# Editing a minibinder against ClpS

The target is the ATP-dependent Clp protease adapter protein ClpS, from Alphaproteobacteria.

Target sequence: MVNLDEYFPMYFNEKITMSEDENIDVSLATKATPKTKKPKMYKVILLNDDYTPMEFVVHILERYFGTTGSQAYELMMLVHQKGLAVVGVFSHDIAETKVMQVTELAQKHQHPLQCTMEKE

Starting binder sequence: SKKAKRLLMKLQQKFNQFKVRAYRKKQKTKKGKKAMKIAQKGLKELDKIYMSGGSPKQMVKAFKKYKKLIKQ

Backbone model:
């Protein structure tokens, strides 16, 4: 049985009695919103396989998709468990660039990891 | 070359799109499972042709072969 209470070693107790002025509110909201043309957005999808190391997938997610370590791990687990997952949403040219970057890095490291995109 | 790489990625994306649709439809039928295996073989064959310095024509020929097999 694993003792989960010992798994959290981290704390920084930087206690500060400092008042930074944290009440600056500049509300820029409240535009009447006529229907505007929106750019087409694309889902970037990562597909599971049985050979790509989980650590590599986490690295991909951190480097190209703006996730943090725990979020990246959770997203990697989602890909593993569901067989695929959406890992980001971008405009067309950015999504293509992300797919290319993932594919090239996987090929460089000789991993069979597949990445694709589709309209949202 | 850059042209060959783009062709490789384009053809692989067509098989990847098929795999995404199959996953979402949960195609667990015998025919669906066979088609998924054929798509995976197609992906591997395209990589093999590219890594061995094969021509764009060879890549297109392999793509058409596996696409036809999937449609059966």
């Amino acid at each position: 049985m694993v003792n989960l209470d010992e798994y959290f070693p981290m704390y920084f107790n930087e206690k500060i009695t400092m008042s930074e002025d944290e009440n600056i509110d500049v509300s820029l909201a409240t535009k009447a919103t006529p229907k505007t043309k929106k750019p087409k957005m694309y889902k970037v999808i990562l597909l599971n396989d049985d050979y790509t190391p989980m650590e590599f997938v986490v690295h991909i997610l951190e480097r190209y998709f703006g996730t943090t370590g725990s979020q990246a791990y959770e997203l990697m687990m989602l890909v593993h468990q569901k067989g695929l997952a959406v890992v980001g949403v971008f405009s067309h040219d950015i999504a293509e660039t992300k797919v290319m970057q993932v594919t090239e890095l996987a090929q460089k490291h000789q991993h069979p990891l597949q990445c694709t995109m589709e309209k949202e | 070359s850059k042209k060959a790489k783009r062709l490789l990625m384009k053809l692989q994306q067509k098989f990847n799109q098929f795999k995404v649709r199959a996953y979402r439809k949960k195609q667990k039928t015998k025919k669906g499972k066979k088609a998924m295996k054929i798509a995976q073989k197609g992906l591997k064959e395209l990589d093999k042709i590219y890594m061995s310095g094969g021509s764009p024509k060879q890549m297109v020929k392999a793509f058409k072969k596996y696409k036809k097999l999937i449609k059966q």

Every structure and outcome here is a computed prediction, and none has been confirmed by experiment.

## Contacts with the target's Q114 and E118

The first step edits the binder from N to H at position 16, in helix 1, and predicted binding suffers. N16 hydrogen-bonds to the target's Q114 and lies against both Q114 and T116. With histidine, the complex has no reliable placement, perhaps because a rigid ring fits poorly where the small amide sits. The starting binder remains the best design so far.

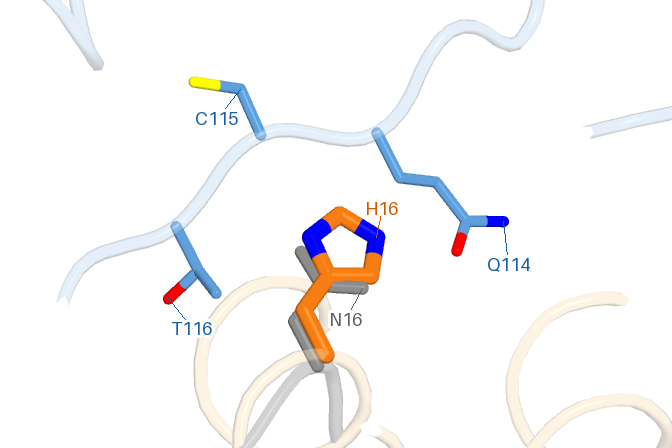
N to H at position 16 beside the target's Q114, C115 and T116, with the old side chain in gray, the new one in orange and target residues in blue. The close-ups each come from a single predicted structure, whose polar contacts are dashed; the discussion ignores those that don't recur across predictions.

The next edit is R to V at position 24, also in helix 1, and the computed outcome is a decline in binding. R24 forms a salt bridge with the target's E118, although it also lies near the like-charged K43 of the target. Valine is short and uncharged, and the variant's position on the target is uncertain. The salt bridge seems to be worth more than any relief from repulsion, and R24 stays.

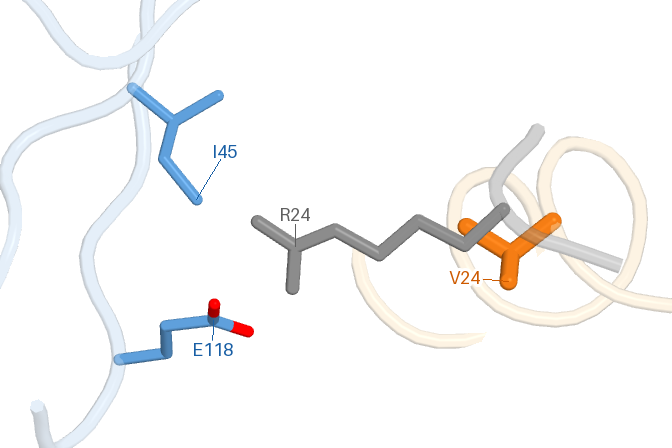
R to V at position 24, with the variant laid onto the earlier pose near the target's I45 and E118.

Editing L to R at position 43, in helix 2, is predicted to weaken binding. L43 rests against the target's Q114, the residue that the binder's N16 also holds. With arginine, no dependable arrangement emerges. A compact nonpolar side chain probably covers this glutamine better than a long charged one, and the edit is dropped.

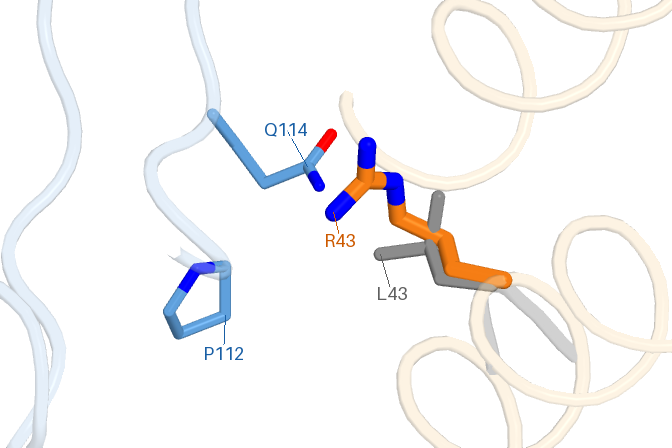
L to R at position 43, with the variant laid onto the earlier pose near the target's P112 and Q114.

## Helix 2 and the middle of helix 1

With D to G at position 47, predicted binding is about the same. Neither residue makes a lasting contact with the target from this part of helix 2. The binder shifts somewhat, but losing the acid appears to cost little and gain little, so D47 is kept.

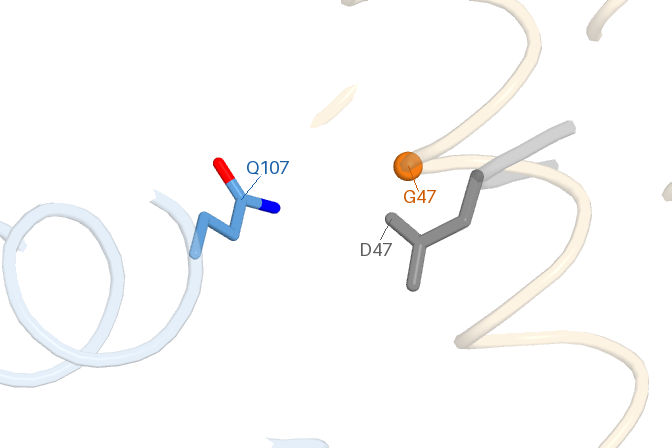
D to G at position 47, shown with the target's Q107.

The next step makes Q to W at position 13, in helix 1, and the result is a drop in predicted binding. Q13 hydrogen-bonds to the backbone of the target's C115 and to T116, and it also nestles against T116. Tryptophan is much larger and cannot reproduce an amide's pairing of donor and acceptor. That may be why the variant finds no convincing fit, and the edit is set aside.

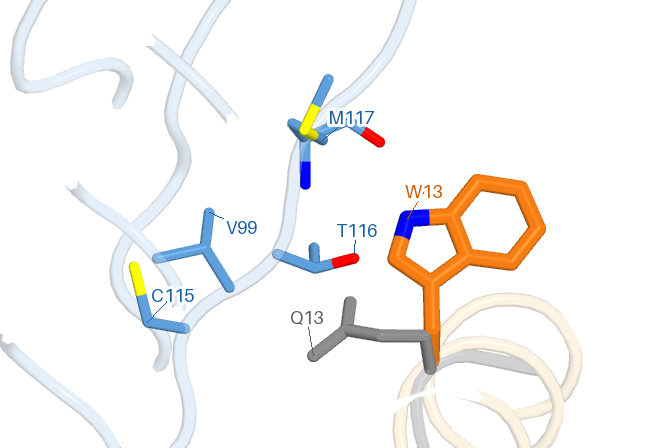
Q to W at position 13, with the variant laid onto the earlier pose among the target's V99, C115, T116 and M117.

N to M at position 16 leaves predicted binding roughly as it is. Methionine gives up the hydrogen bond to the target's Q114 but still lies across Q114 and T116. As the binder shifts, its K19 gains a hydrogen bond to Q114 and its Y23 gains one to the backbone of the target's K82, while its Q17 loses the one to T116.

These exchanges may roughly cancel, which suggests that a flexible, neutral side chain can stand in for asparagine if it preserves the packing. With no clear gain, N16 stays.

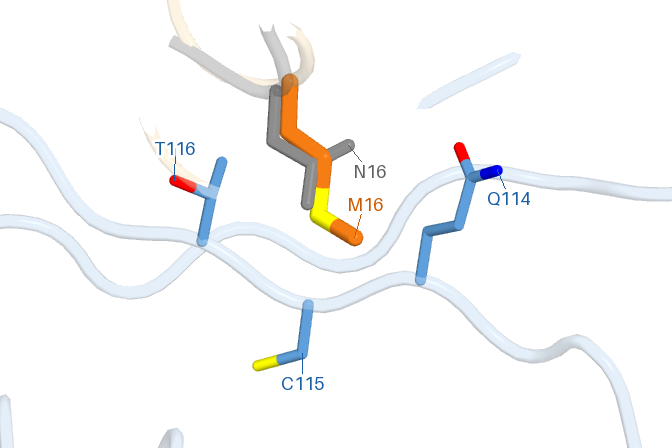
N to M at position 16, with the old binder laid onto the new pose beside the target's Q114, C115 and T116.

For K to H at position 19, in helix 1, predicted binding improves. Both side chains lean on the target's L47, and the binder's placement shifts. A flat, mostly neutral ring may cover a leucine better than a mobile charged chain does, though the unchanged partner leaves the cause open. H19 is carried forward in what is now the best design so far.

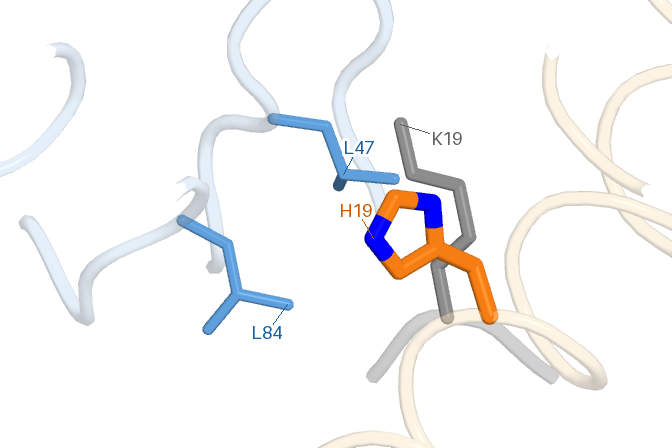
K to H at position 19, with the old binder laid onto the new pose near the target's L47 and L84.

The binder next receives Q to R at position 17, in helix 1, and the computed outcome is a steep decline in binding. Q17 hydrogen-bonds to the target's T116 and to the backbone of M117. Arginine is longer and charged, and its side chain donates hydrogen bonds without accepting them, so it probably cannot meet this strand in the same way. The variant has no trustworthy placement and is discarded.

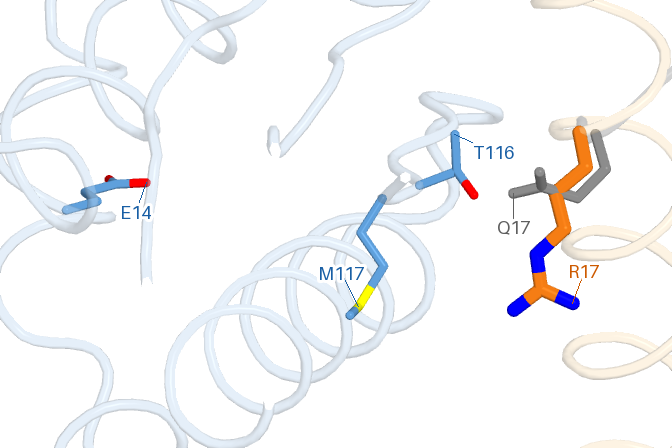
Q to R at position 17, shown with the target's E14, T116 and M117.

Q to S at position 13 is expected to weaken binding greatly. In the best design so far, Q13 touches the target's Y11 while hydrogen-bonding to T116 and the C115 backbone. Serine is polar but probably too short to span these partners, and the complex becomes uncertain. Since both a larger and a smaller residue do worse, glutamine's reach and amide group appear to matter together, and it is retained.

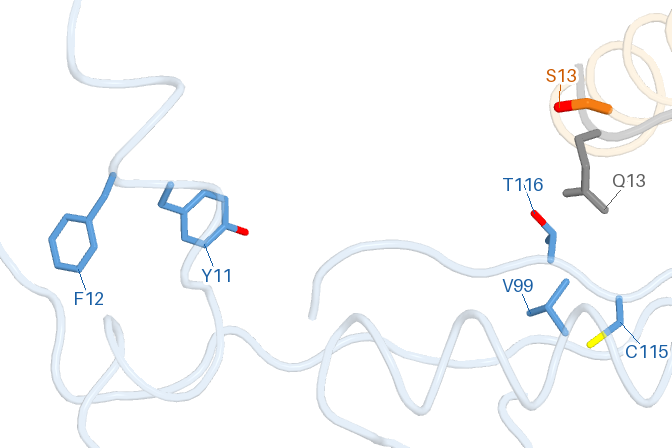
Q to S at position 13, shown with the target's Y11, F12, V99, C115 and T116.

## Helix 2, the loop and the contact with the target's L84

With M to K at position 51, in helix 2, predicted binding improves greatly. Neither residue has a steady partner on the target, so direct contacts do not explain the result. The binder does shift, and replacing a nonpolar side chain with a charged one might alter how its helices sit or how it meets the target's overall charge. K51 joins H19 in the best design so far.

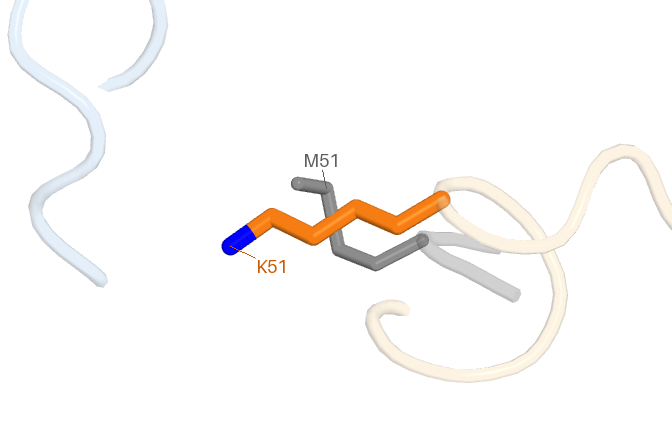
M to K at position 51, with no target residue close enough to be drawn.

The neighboring edit is Y to M at position 50, and the outcome is a large fall in predicted binding. Y50 has no consistent target contact, and methionine only grazes the target's Q107. The binder moves, bringing its Q12 into a hydrogen bond with the target's Q114, its V20 against the target's L84 and its Y23 against the target's G83.

Meanwhile the binder's Q17 loses its hydrogen bond to the target's T116, and its L43 leaves Q114. The new contacts evidently do not compensate. Tyrosine may support the binder's shape from outside the interface, and it stays.

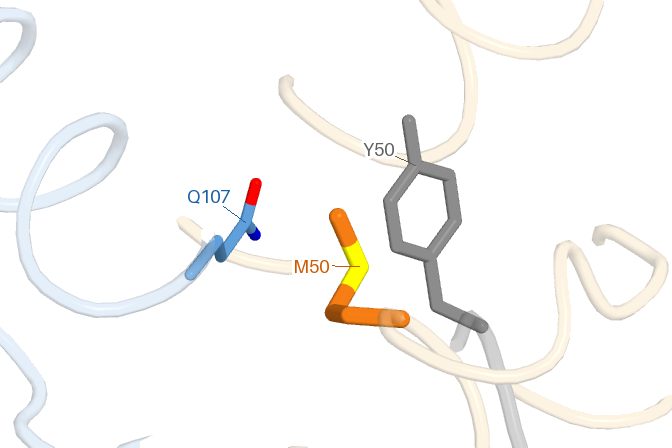
Y to M at position 50, with the old binder laid onto the new pose near the target's Q107.

Y to K at position 23, in helix 1, sharply weakens modelled binding. Y23 lays its ring against the target's L84. Lysine offers a narrower surface and brings a charge to that nonpolar contact, which may explain why no well-defined complex is found. The edit is not kept.

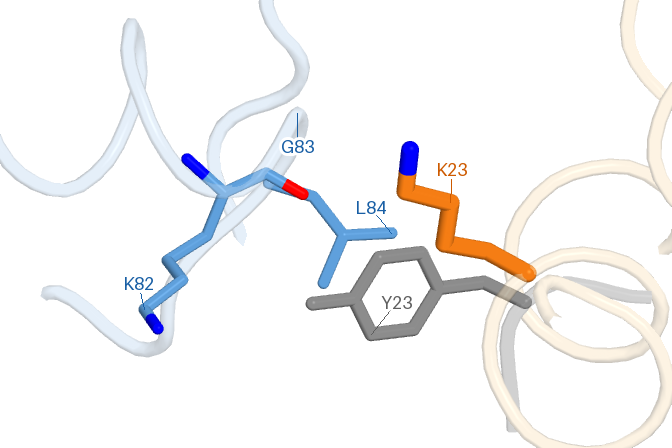
Y to K at position 23, with the variant laid onto the earlier pose near the target's K82, G83 and L84.

For T to N at position 29, in the binder's loop, predicted binding suffers. Neither residue touches the target steadily, but the binder shifts and its R24 comes close to the target's K43. Repulsion between those positive charges could contribute, though the link to the loop edit is uncertain. T29 remains.

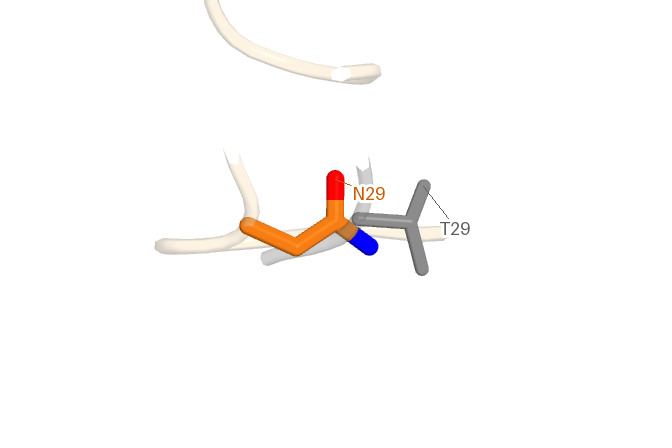
T to N at position 29, with no target residue close enough to be drawn.

## Around the target's Q114 and N48

This step makes N to D at position 16, and the computed outcome is a severe decline in binding. Aspartate has nearly the shape of asparagine, but it carries a negative charge and cannot donate a side-chain hydrogen bond. The fit against the target's Q114 and T116 gives way to an unreliable placement. Because methionine is tolerated without that hydrogen bond, burying a charge seems the likelier problem. N16 is kept.

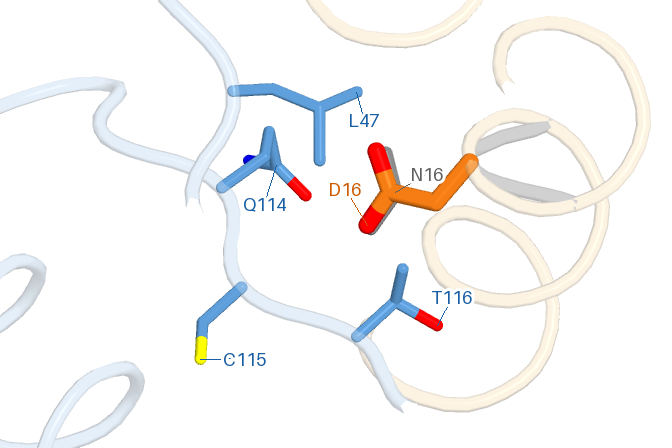
N to D at position 16, with the variant laid onto the earlier pose near the target's L47, Q114, C115 and T116.

Q to K at position 40, in helix 2, is predicted to strengthen binding. Both residues merely brush the target's N48, and the visible gains lie elsewhere. After a shift, the binder's R6 rests against the target's E6, and its Q13 regains contact with the target's Y11. Lysine may therefore act indirectly, by favoring a placement that engages this target helix. The best design so far now carries K40 along with H19 and K51.

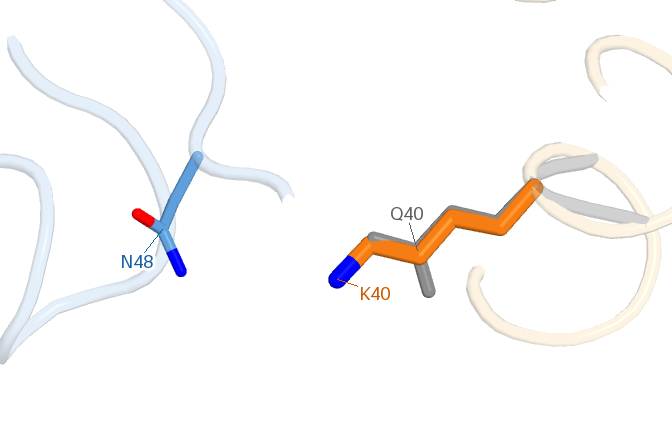
Q to K at position 40, with the old binder laid onto the new pose near the target's N48.

With N to A at position 16, predicted binding suffers badly. Alanine still touches the target's T116 but loses both the hydrogen bond and the packing with Q114. The binder shifts and its Q12 moves against Q114, while its R6 and Q13 come away from the target's E6 and Y11, respectively.

Taken with histidine, methionine and aspartate, this suggests that position 16 needs a neutral, adaptable side chain long enough to cover both Q114 and T116. The edit is dropped.

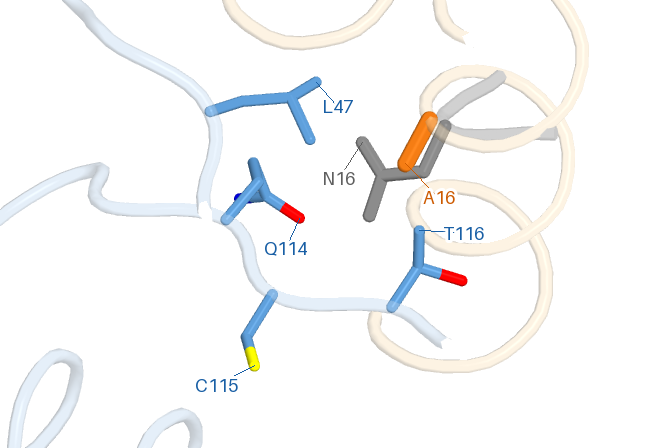
N to A at position 16, shown with the target's L47, Q114, C115 and T116.

The next edit is L to H at position 43, and the outcome is a large loss of predicted binding. Leucine's nonpolar contact with the target's Q114 is replaced by a polar ring, and the complex can no longer be placed with confidence. As with arginine, the inference is that this spot prefers an aliphatic side chain, even though the partner is polar. L43 stays.

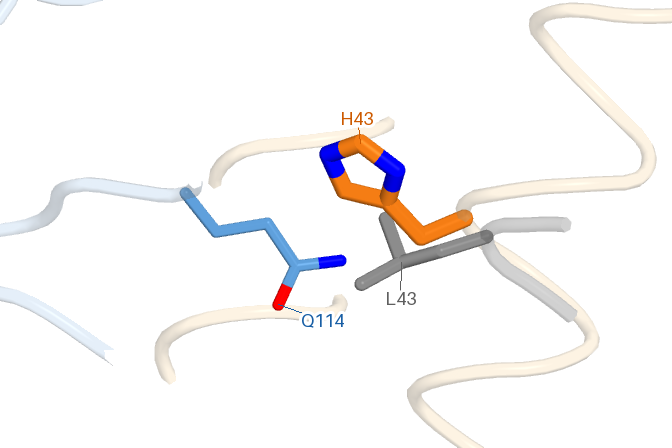
L to H at position 43, shown with the target's Q114.

Y to M at position 50, now made on the design carrying K40, again weakens computed binding greatly. Y50 still has no steady target partner, yet this time the variant has no reliable placement at all. Direct contacts cannot account for this, but the repeat fits a supporting role for tyrosine within the binder, and Y50 is retained.

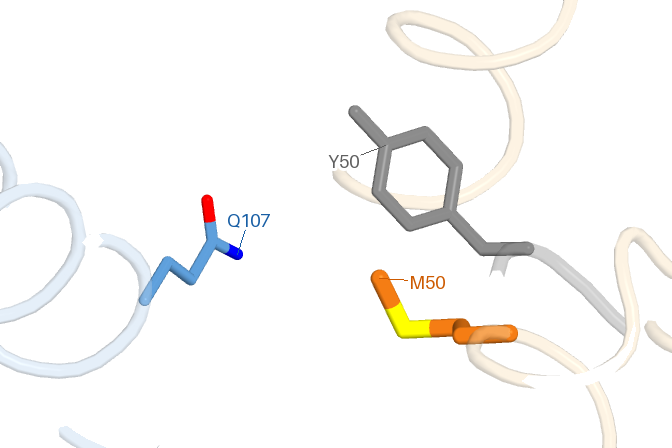
Y to M at position 50, shown with the target's Q107.

For K to I at position 40, predicted binding falls steeply. Isoleucine loses lysine's faint contact with the target's N48. In the shifted complex, the binder's N16 gains contact with the target's L47, but its R6 and Q13 lose the contacts with the target's E6 and Y11 that arrived with lysine. Position 40 seems to influence the placement of the whole binder, and a long, positive side chain serves better than a branched nonpolar one. K40 is kept.

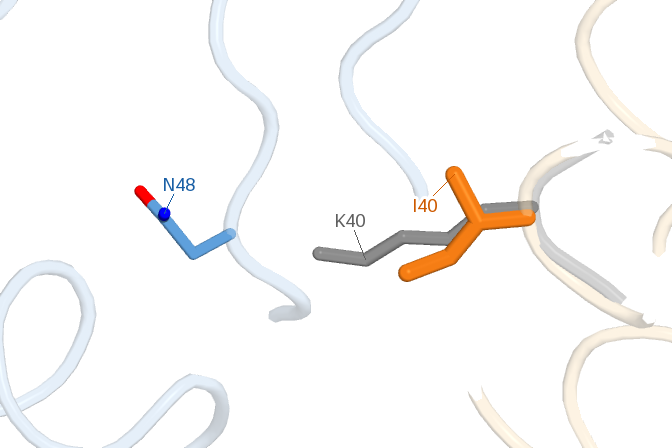
K to I at position 40, shown with the target's N48.

## The interface as a whole

The best design overall carries K to H at position 19, Q to K at position 40 and M to K at position 51. It is predicted to bind far better than the starting binder, with a confidently modelled interface.

Final binder sequence: SKKAKRLLMKLQQKFNQFHVRAYRKKQKTKKGKKAMKIAKKGLKELDKIYKSGGSPKQMVKAFKKYKKLIKQ

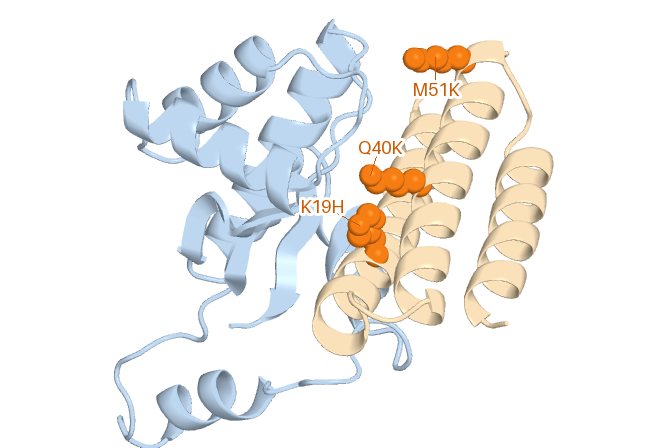
The whole final complex, with the target in pale blue, the binder in pale orange and the side chains that differ from the start as orange spheres.

The predictions favor neutral amides along the middle of the binder's helix 1. Q13, N16 and Q17 hydrogen-bond to the target's stretch from Q114 to M117, and Q13 also lies against the target's F8 and Y11. The binder's L43 covers Q114 from helix 2. Methionine is tolerated at position 16, but the charged, ring-bearing and shortened replacements tried in this cluster all lower predicted binding.

Further along helix 1, the predictions favor rings at binder positions 19 and 23, with H19 on the target's L47 and Y23 on its L84, and a positive R24 to pair with the target's E118. Other contacts go untested by any edit. The binder's V20 meets the target's I45, its R6 forms a salt bridge with E6 and touches Y7, its M9 rests on Y7 and T103, and its K44 hydrogen-bonds to Y51.

Where the binder makes little or no contact, the predictions favor lysine at positions 40 and 51, tyrosine at 50 and threonine at 29, probably through indirect effects. They argue against isoleucine at 40, methionine at 50 and asparagine at 29. At the interface, they argue against lysine at 23, giving up the salt bridge at 24, and disturbing the close, uncharged fit around the target's Q114 and T116.